# Varying a helical minibinder against GreA

The target was the bacterial transcription elongation factor GreA.

Target sequence: MGKIQQLSSEAHKRLLEEHEDLTTRGRIDIAKKIETARELGDLSENGDYQAAKEEQGKMETRIAQLSSILENAEIVSMGGDGDGKVSLGVIVSLLYQGDSEPEKMLVGSIEEQREGVEVLSPDSPLGEALMGASVGDDVTFEAPNGDLTVKVVEIEK

Starting binder sequence: SNDWSEERRQFEQQFRDLSQQIDDVFDQIQEAEERDEELYQQFYDLSQQYSQLRQDYEQAVFDYIYN

The two are predicted to dock like this:
Amino acid sequence: MGKIQQLSSEAHKRLLEEHEDLTTRGRIDIAKKIETARELGDLSENGDYQAAKEEQGKMETRIAQLSSILENAEIVSMGGDGDGKVSLGVIVSLLYQGDSEPEKMLVGSIEEQREGVEVLSPDSPLGEALMGASVGDDVTFEAPNGDLTVKVVEIEK
Amino acid sequence: SNDWSEERRQFEQQFRDLSQQIDDVFDQIQEAEERDEELYQQFYDLSQQYSQLRQDYEQAVFDYIYN
């Protein structure tokens, strides 16, 4: 059973473009690398050939991952309401109990990642507990070492 | 019936069919002892069909979301 992933239209577009690039241009590029390794003869061909085959395997794995994501994606609006509540696509600033510095996280899947902001899955215990929260709310969630509480300090689009 | 759900399913089937054809031609390219220009031409033709399908699907997604 495939899991449904919620994606923004922008992330969906990027993933679909990546899938096309890898299944078309990427495959031909790797075929050329393999041909070149064979043509160079014995001096370096084992290393170059093996490196090209390894690259091919990683690319084909990524293609399979993209296919699975795209077949199971639900395309949704993200970060658009501006109603002051935590929803998909917002950046939240969270202050853990006992800490003096908040942490910023983007609520969404890894495919929504921006500029080095850590991503917080809406399906995680913390993500589920945060959905619908407002600035100033204290949110408690189950963590491996017992319940933790965070304060929602700021919500950014 | 669900017009978007049916349209999406049709796109997904076309992607699967075209991806399978591309996979098959690529496997033949990799198995060939010499560069086979007819196989490369077939792969290029399928890649152009794939690009068109992607563009059509992106337009359908846009129309569904914004219209």

Nothing was measured in a lab, so every structure and every effect described here is a computed prediction.

## Step 1: R54->Y

In the starting design, the first incumbent, R54 on the binder's second helix lay against GreA's L16, E17 and E20 and formed salt bridges with both glutamates. Changing it to tyrosine had a strongly negative predicted effect. The variant could not be placed on the target with confidence, perhaps because a rigid, neutral ring was a poor substitute for a flexible positive side chain beside two acids.

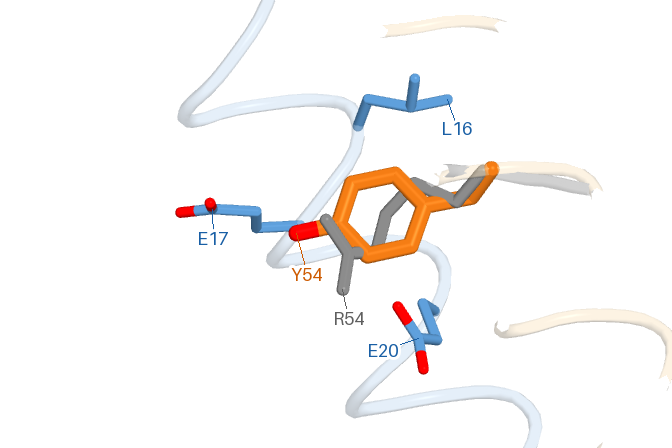
R54->Y overlaid on the incumbent's pose, with the old side chain in gray, the new one in orange and target L16, E17 and E20 in blue. Dashes in these pictures mark polar contacts in a single prediction; a bond that most other predictions lack is treated as absent in the text.

## Step 2: D23->W + E58->W

D23 on the binder's first helix formed a salt bridge with target R27, while E58 on the second rested against target K13 and L16. With tryptophan at both sites, the design was a far poorer predicted binder and had no reliable pose. The lost charge pair or the added bulk at either site could have been responsible.

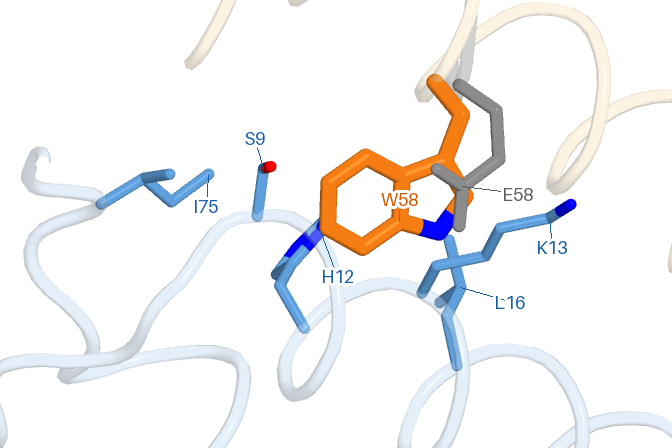
E58->W superimposed on the incumbent's pose, near target H12, K13, L16 and I75.

## Step 3: S19->N

The binder's S19, on the first helix, only grazed target H19. The predicted effect of asparagine there was large and negative, leaving the binding arrangement uncertain. So faint a contact does not explain the result, though there may have been little room for a larger side chain.

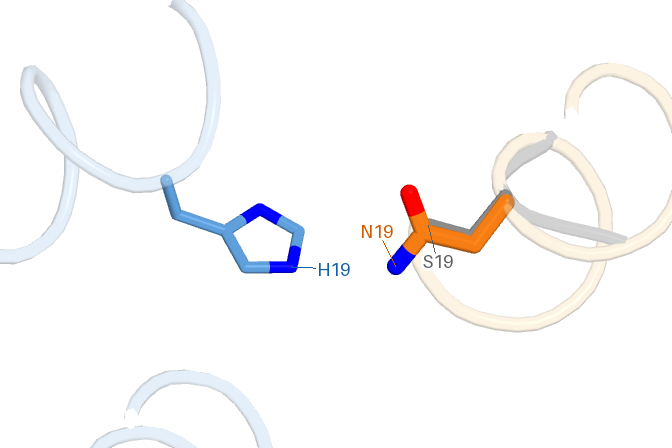
S19->N overlaid on the incumbent's pose, beside target H19.

## Step 4: E58->R + I65->V

Both changes fell on the binder's second helix, where E58 touched GreA's K13 and L16, and I65 touched its I75. The pair gave a much poorer predicted binder with no dependable placement. Arginine may have been repelled by target K13, or valine may have fallen short of I75, but neither change was tested alone.

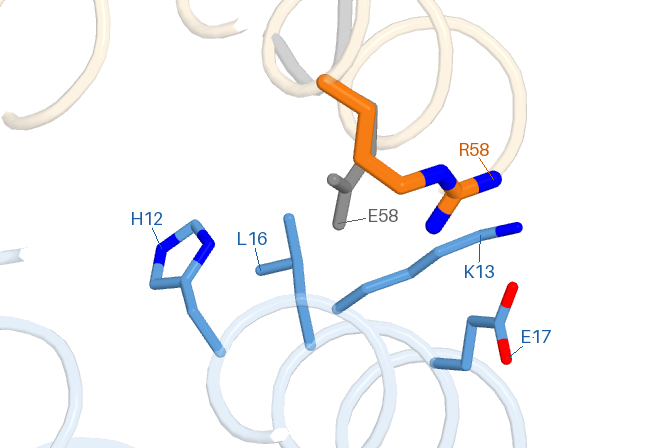
E58->R set onto the incumbent's pose, with target H12, K13, L16 and E17.

## Step 5: E12->M

E12, on the binder's first helix, brushed target L70 and E71. Methionine had a positive predicted effect, and this variant became the incumbent. M12 touched the same two residues just as lightly, while binder Y57 gained a hydrogen bond to target H12. Removing a negative charge near the acidic E71 plausibly helped.

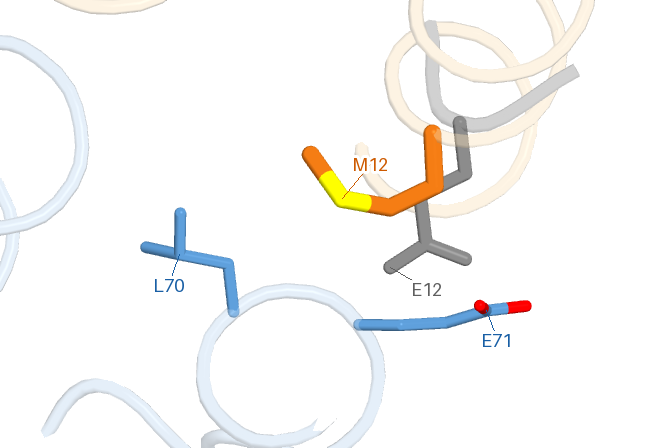
E12->M next to target L70 and E71.

## Step 6: F43->W

On the binder's second helix, F43 nestled against GreA's T24 and I28. Enlarging it to tryptophan made a far poorer predicted binder than the incumbent. No trustworthy pose emerged, and one possible reason is that the double ring was too big for a surface that suited phenylalanine.

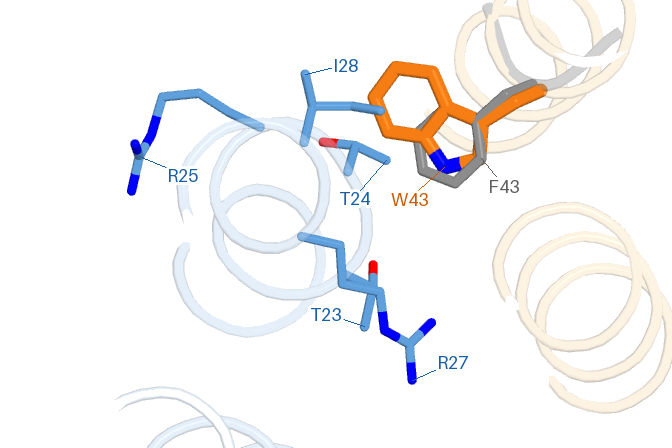
F43->W overlaid on the incumbent's pose, among target T23, T24, R27 and I28.

## Step 7: F26->L + S51->N

F26 on the binder's first helix covered target R27 and A31, and S51 on the second made marginal contact with target E20. Together, the changes had a strongly negative predicted effect, and the binder's position became unclear. Leucine may have covered less surface than the ring, or asparagine may have crowded E20.

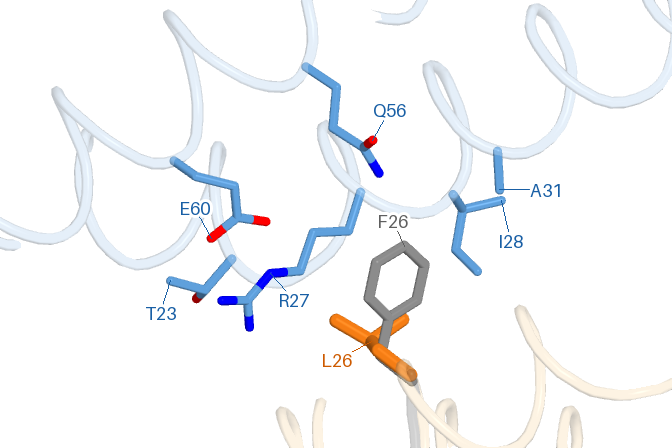
F26->L superimposed on the incumbent's pose, near target R27, I28 and A31.

## Step 8: F26->M

Here the binder's F26, lying over target R27 and A31, changed alone to methionine. The predicted effect was about neutral, and the incumbent stayed. M26 lay against target R27 and I28, binder S19 gained hydrogen bonds to R27, and binder R16 settled against target E71. Meanwhile, binder D23 lost its salt bridge to R27, and binder E58 left target K13. These gains and losses may have cancelled out.

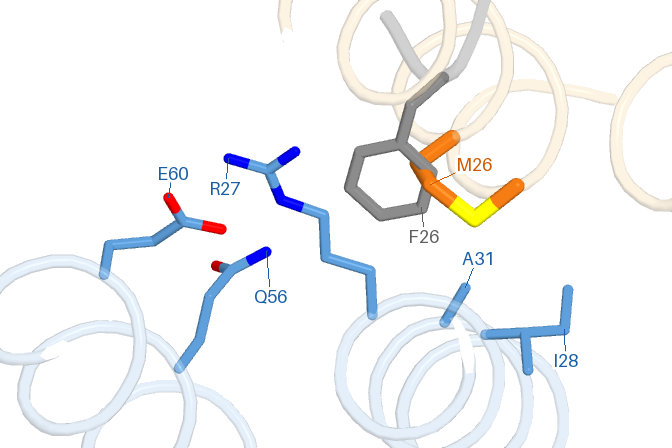
F26->M with target R27, I28, A31, Q56 and E60.

## Step 9: S51->N + R54->W

These binder positions sat a turn apart, with S51 skimming target E20, and R54 touching target L16 and pairing with E17 and E20. The double change produced a much poorer predicted binder whose contacts could not be assigned reliably. Loss of the arginine's salt bridges was a likely cause, although asparagine could have contributed.

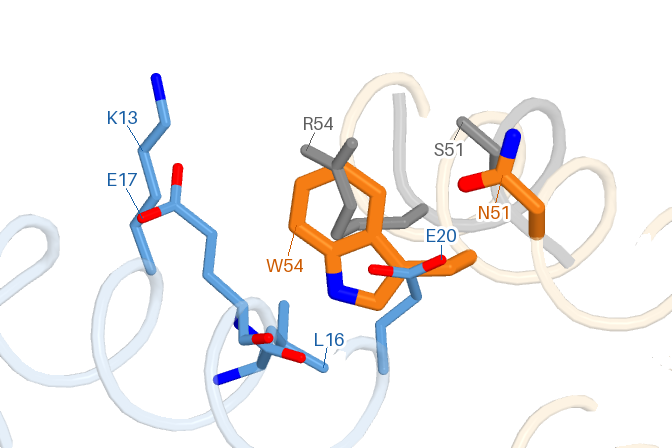
S51->N + R54->W beside target K13, L16, E17 and E20.

## Step 10: R54->Y

The change from step 1 was repeated on the incumbent carrying M12, where R54 still contacted GreA's L16 and bridged to its E17 and E20. The predicted effect was again strongly negative, with no settled pose. The benefit of M12 apparently could not make up for a ring in place of this arginine.

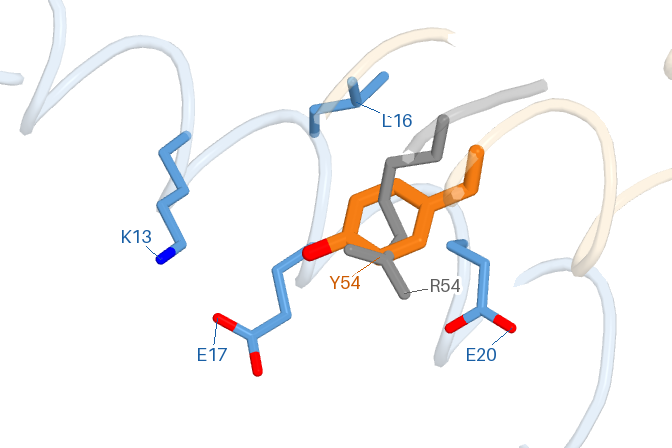
R54->Y near target K13, L16, E17 and E20.

## Step 11: F26->L + R54->W

This step altered both binder helices, replacing F26 over target R27 and A31, and R54 over target L16, E17 and E20. The result was a far poorer predicted binder that lacked a convincing placement. That fitted the earlier results for aromatic residues at position 54, so it revealed little about the leucine.

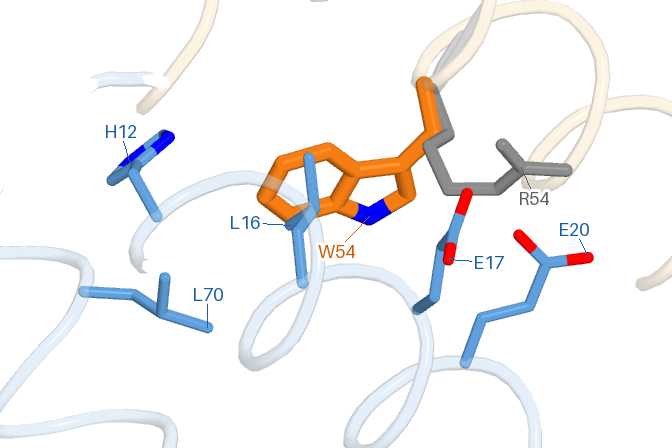
R54->W set onto the incumbent's pose, with target H12, L16, E17 and E20.

## Step 12: Q30->L + V61->I

Q30, late in the binder's first helix, hydrogen-bonded to target Q56, and V61 on the second helix touched target I75. The predicted effect was positive, and both changes joined M12 in the new incumbent.

L30 rested on target A31 and hydrogen-bonded through its backbone to target R38, while I61 stayed against I75. Binder R35 gained a salt bridge to target E35 and binder R16 moved against target E71, though binder Y57 lost its hydrogen bond to target H12. A nonpolar leucine may have suited A31 and helped the nearby binder loop engage, but the two changes could not be credited separately.

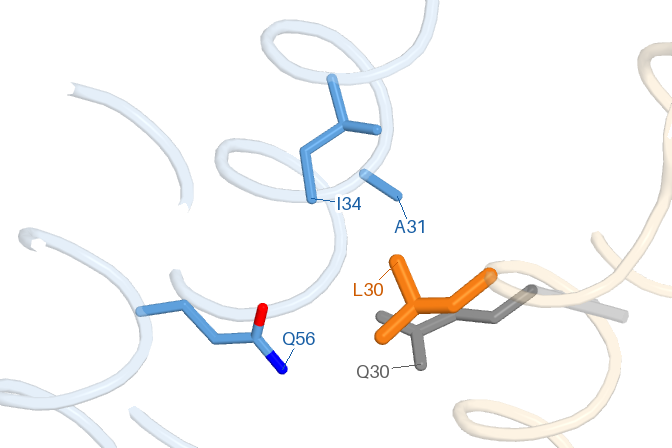
Q30->L among target A31, I34 and Q56.

## Step 13: E58->Q + I61->V

Binder E58 leaned on target L16 with its negative charge close to target E17, and binder I61, against target I75, reverted to valine. This variant was a better predicted binder and became the incumbent, carrying M12, L30 and Q58.

Q58 and V61 kept the contacts with L16 and I75, although binder R16 and Y50 lost their packing against target E71 and H19, respectively. Glutamine probably eased the repulsion while preserving glutamate's shape, but the return to valine may also have mattered.

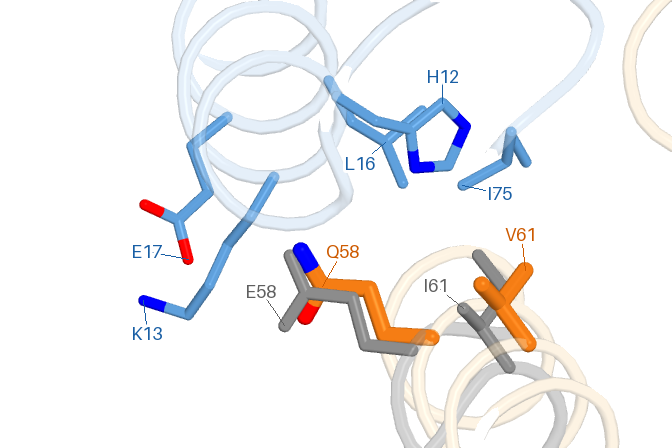
E58->Q + I61->V with target H12, K13, L16, E17 and I75.

## Step 14: F43->Q

In this incumbent, binder F43 spanned GreA's T24, R27 and I28. Glutamine had a negative predicted effect. Q43 retained only I28, and binder D23 ended up near the like-charged target E60, despite added contacts for binder L30 and Y50. Taken with step 6, this suggested that the site favored a nonpolar side chain of about phenylalanine's size.

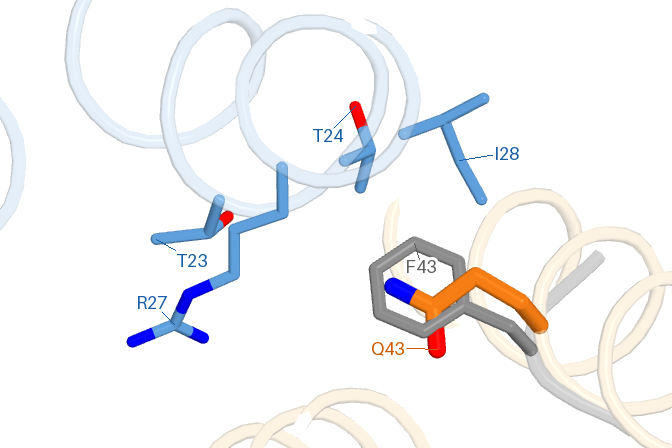
F43->Q facing target T23, T24, R27 and I28.

## Step 15: Y40->F + R54->N

Y40, early in the binder's second helix, lay along target I28, K32 and E35 and hydrogen-bonded to E35. Binder R54 touched target L16, E17 and E20, with a salt bridge to E20. Changing both gave a poorer predicted binder. F40 kept only I28, N54 made just a hydrogen bond to E20, and binder V61 picked up target H12. Losing the hydroxyl, the arginine's reach and charge, or both could account for the decline.

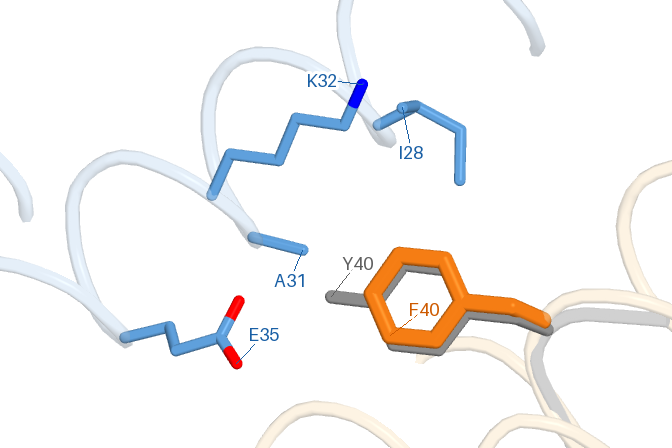
Y40->F beside target I28, A31, K32 and E35.

## Step 16: F26->Q + Y40->R

Binder F26 sat against target R27, and binder Y40 against target I28, K32 and E35. Replacing both rings had a large negative predicted effect and left no reliable pose. Polar side chains may have covered this partly nonpolar stretch badly, and arginine would have brought a positive charge toward K32.

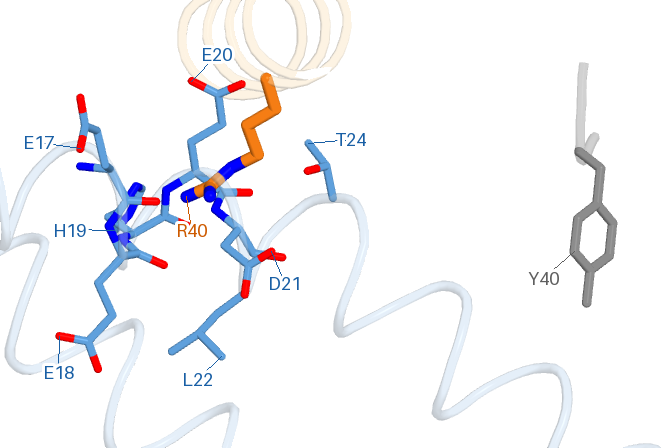
Y40->R overlaid on the incumbent's pose, with target E17, H19, E20 and T24 among the residues drawn.

## Step 17: R8->N + S47->N

R8 on the binder's first helix hydrogen-bonded to the backbone of target L70 and A73, and S47 on the second touched target T24. The two asparagines made a much poorer predicted binder. N8 had no consistent partner, whereas N47 still met T24. Binder F43 lost T24, although binder I22, F26 and Y50 gained contacts. Asparagine was probably too short to reach the target backbone from position 8, and N47 may also have nudged F43 aside.

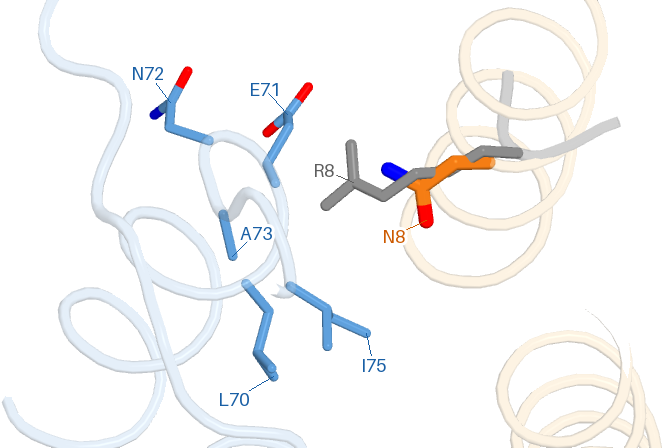
R8->N near target L70, E71, N72 and A73.

## Step 18: I29->M + Y40->W

I29 on the binder's first helix lightly touched target A31 and E35, while binder Y40 contacted target I28 and K32 and hydrogen-bonded to E35. Predicted binding was essentially unchanged, so the incumbent remained. M29 only skimmed I28 and A31. W40 covered I28, A31 and K32, and binder L30 and Y44 reached target I34 and I28, respectively. The extra nonpolar contact may have offset the lost hydrogen bond.

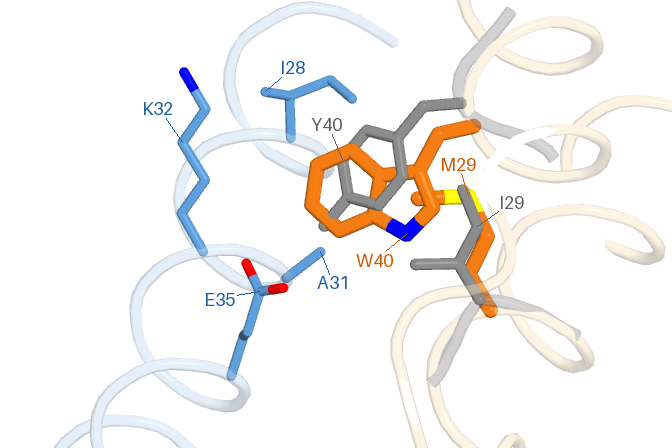
I29->M + Y40->W with target I28, A31, K32 and E35.

## Step 19: R54->W

Tryptophan was tried alone in place of binder R54, which lay across GreA's L16, E17 and E20 and formed a salt bridge with E20. The predicted effect was strongly negative, and the variant could not be positioned with confidence. Tryptophan needed no accompanying change to do this, probably because it both removed a complementary charge and added rigid bulk.

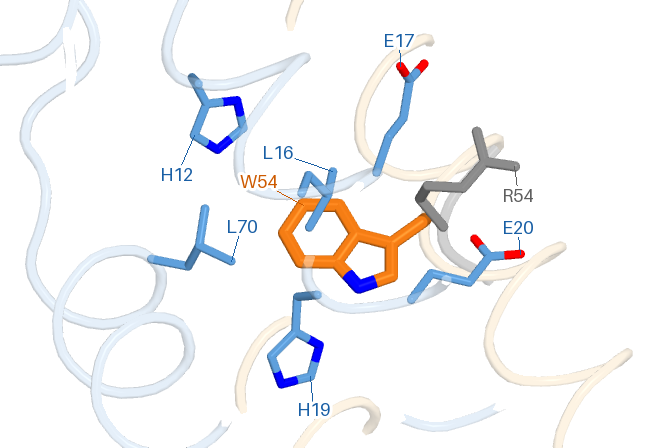
R54->W superimposed on the incumbent's pose, near target L16, E17, H19 and E20.

## The resulting design

The best design overall came from step 13. It carried E12->M + Q30->L + E58->Q and was a far better predicted binder than the start, with a confidently modelled interface.

Final binder sequence: SNDWSEERRQFMQQFRDLSQQIDDVFDQILEAEERDEELYQQFYDLSQQYSQLRQDYQQAVFDYIYN

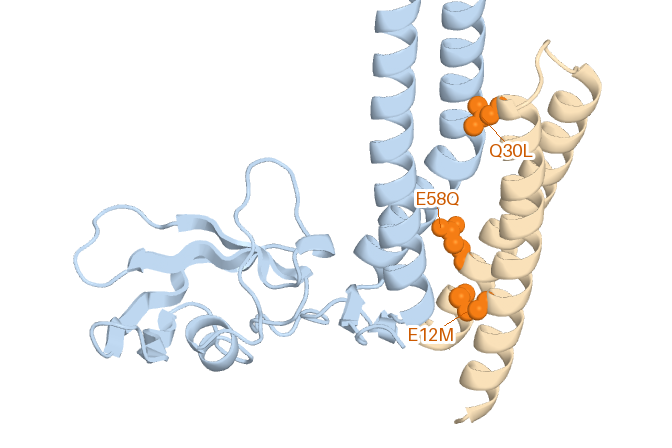
The whole final complex, with GreA in pale blue, the binder in pale orange and the side chains that differ from the start as orange spheres.

## What GreA wants from a binder

The predictions favored aromatic or nonpolar side chains over the target helix from T24 to K32. Binder position 43 did best with phenylalanine, ahead of both tryptophan and glutamine. Position 26 accepted phenylalanine or methionine, and position 40 accepted tyrosine or, alongside M29, tryptophan. In the best design, binder L30 extended this surface onto target A31, while binder V61 and I65 covered target I75 at the other end.

They also favored charges that complemented the target. Arginine was the preferred residue at binder position 54, facing target E17 and E20. The best design paired binder R16, D23 and R35 with target E71, R27 and E35, respectively, and used the long side chain of binder R8 to reach the target backbone. Near target acids, neutral residues appeared preferable to glutamate, as seen directly for binder M12 and only in a paired change for Q58.

The clearest things to avoid, by these predictions, were tyrosine or tryptophan at binder position 54, tryptophan at 43 and asparagine at 19. Shortening binder R8, or trading both F26 and Y40 for polar side chains, also looked costly, though that evidence came from combined changes.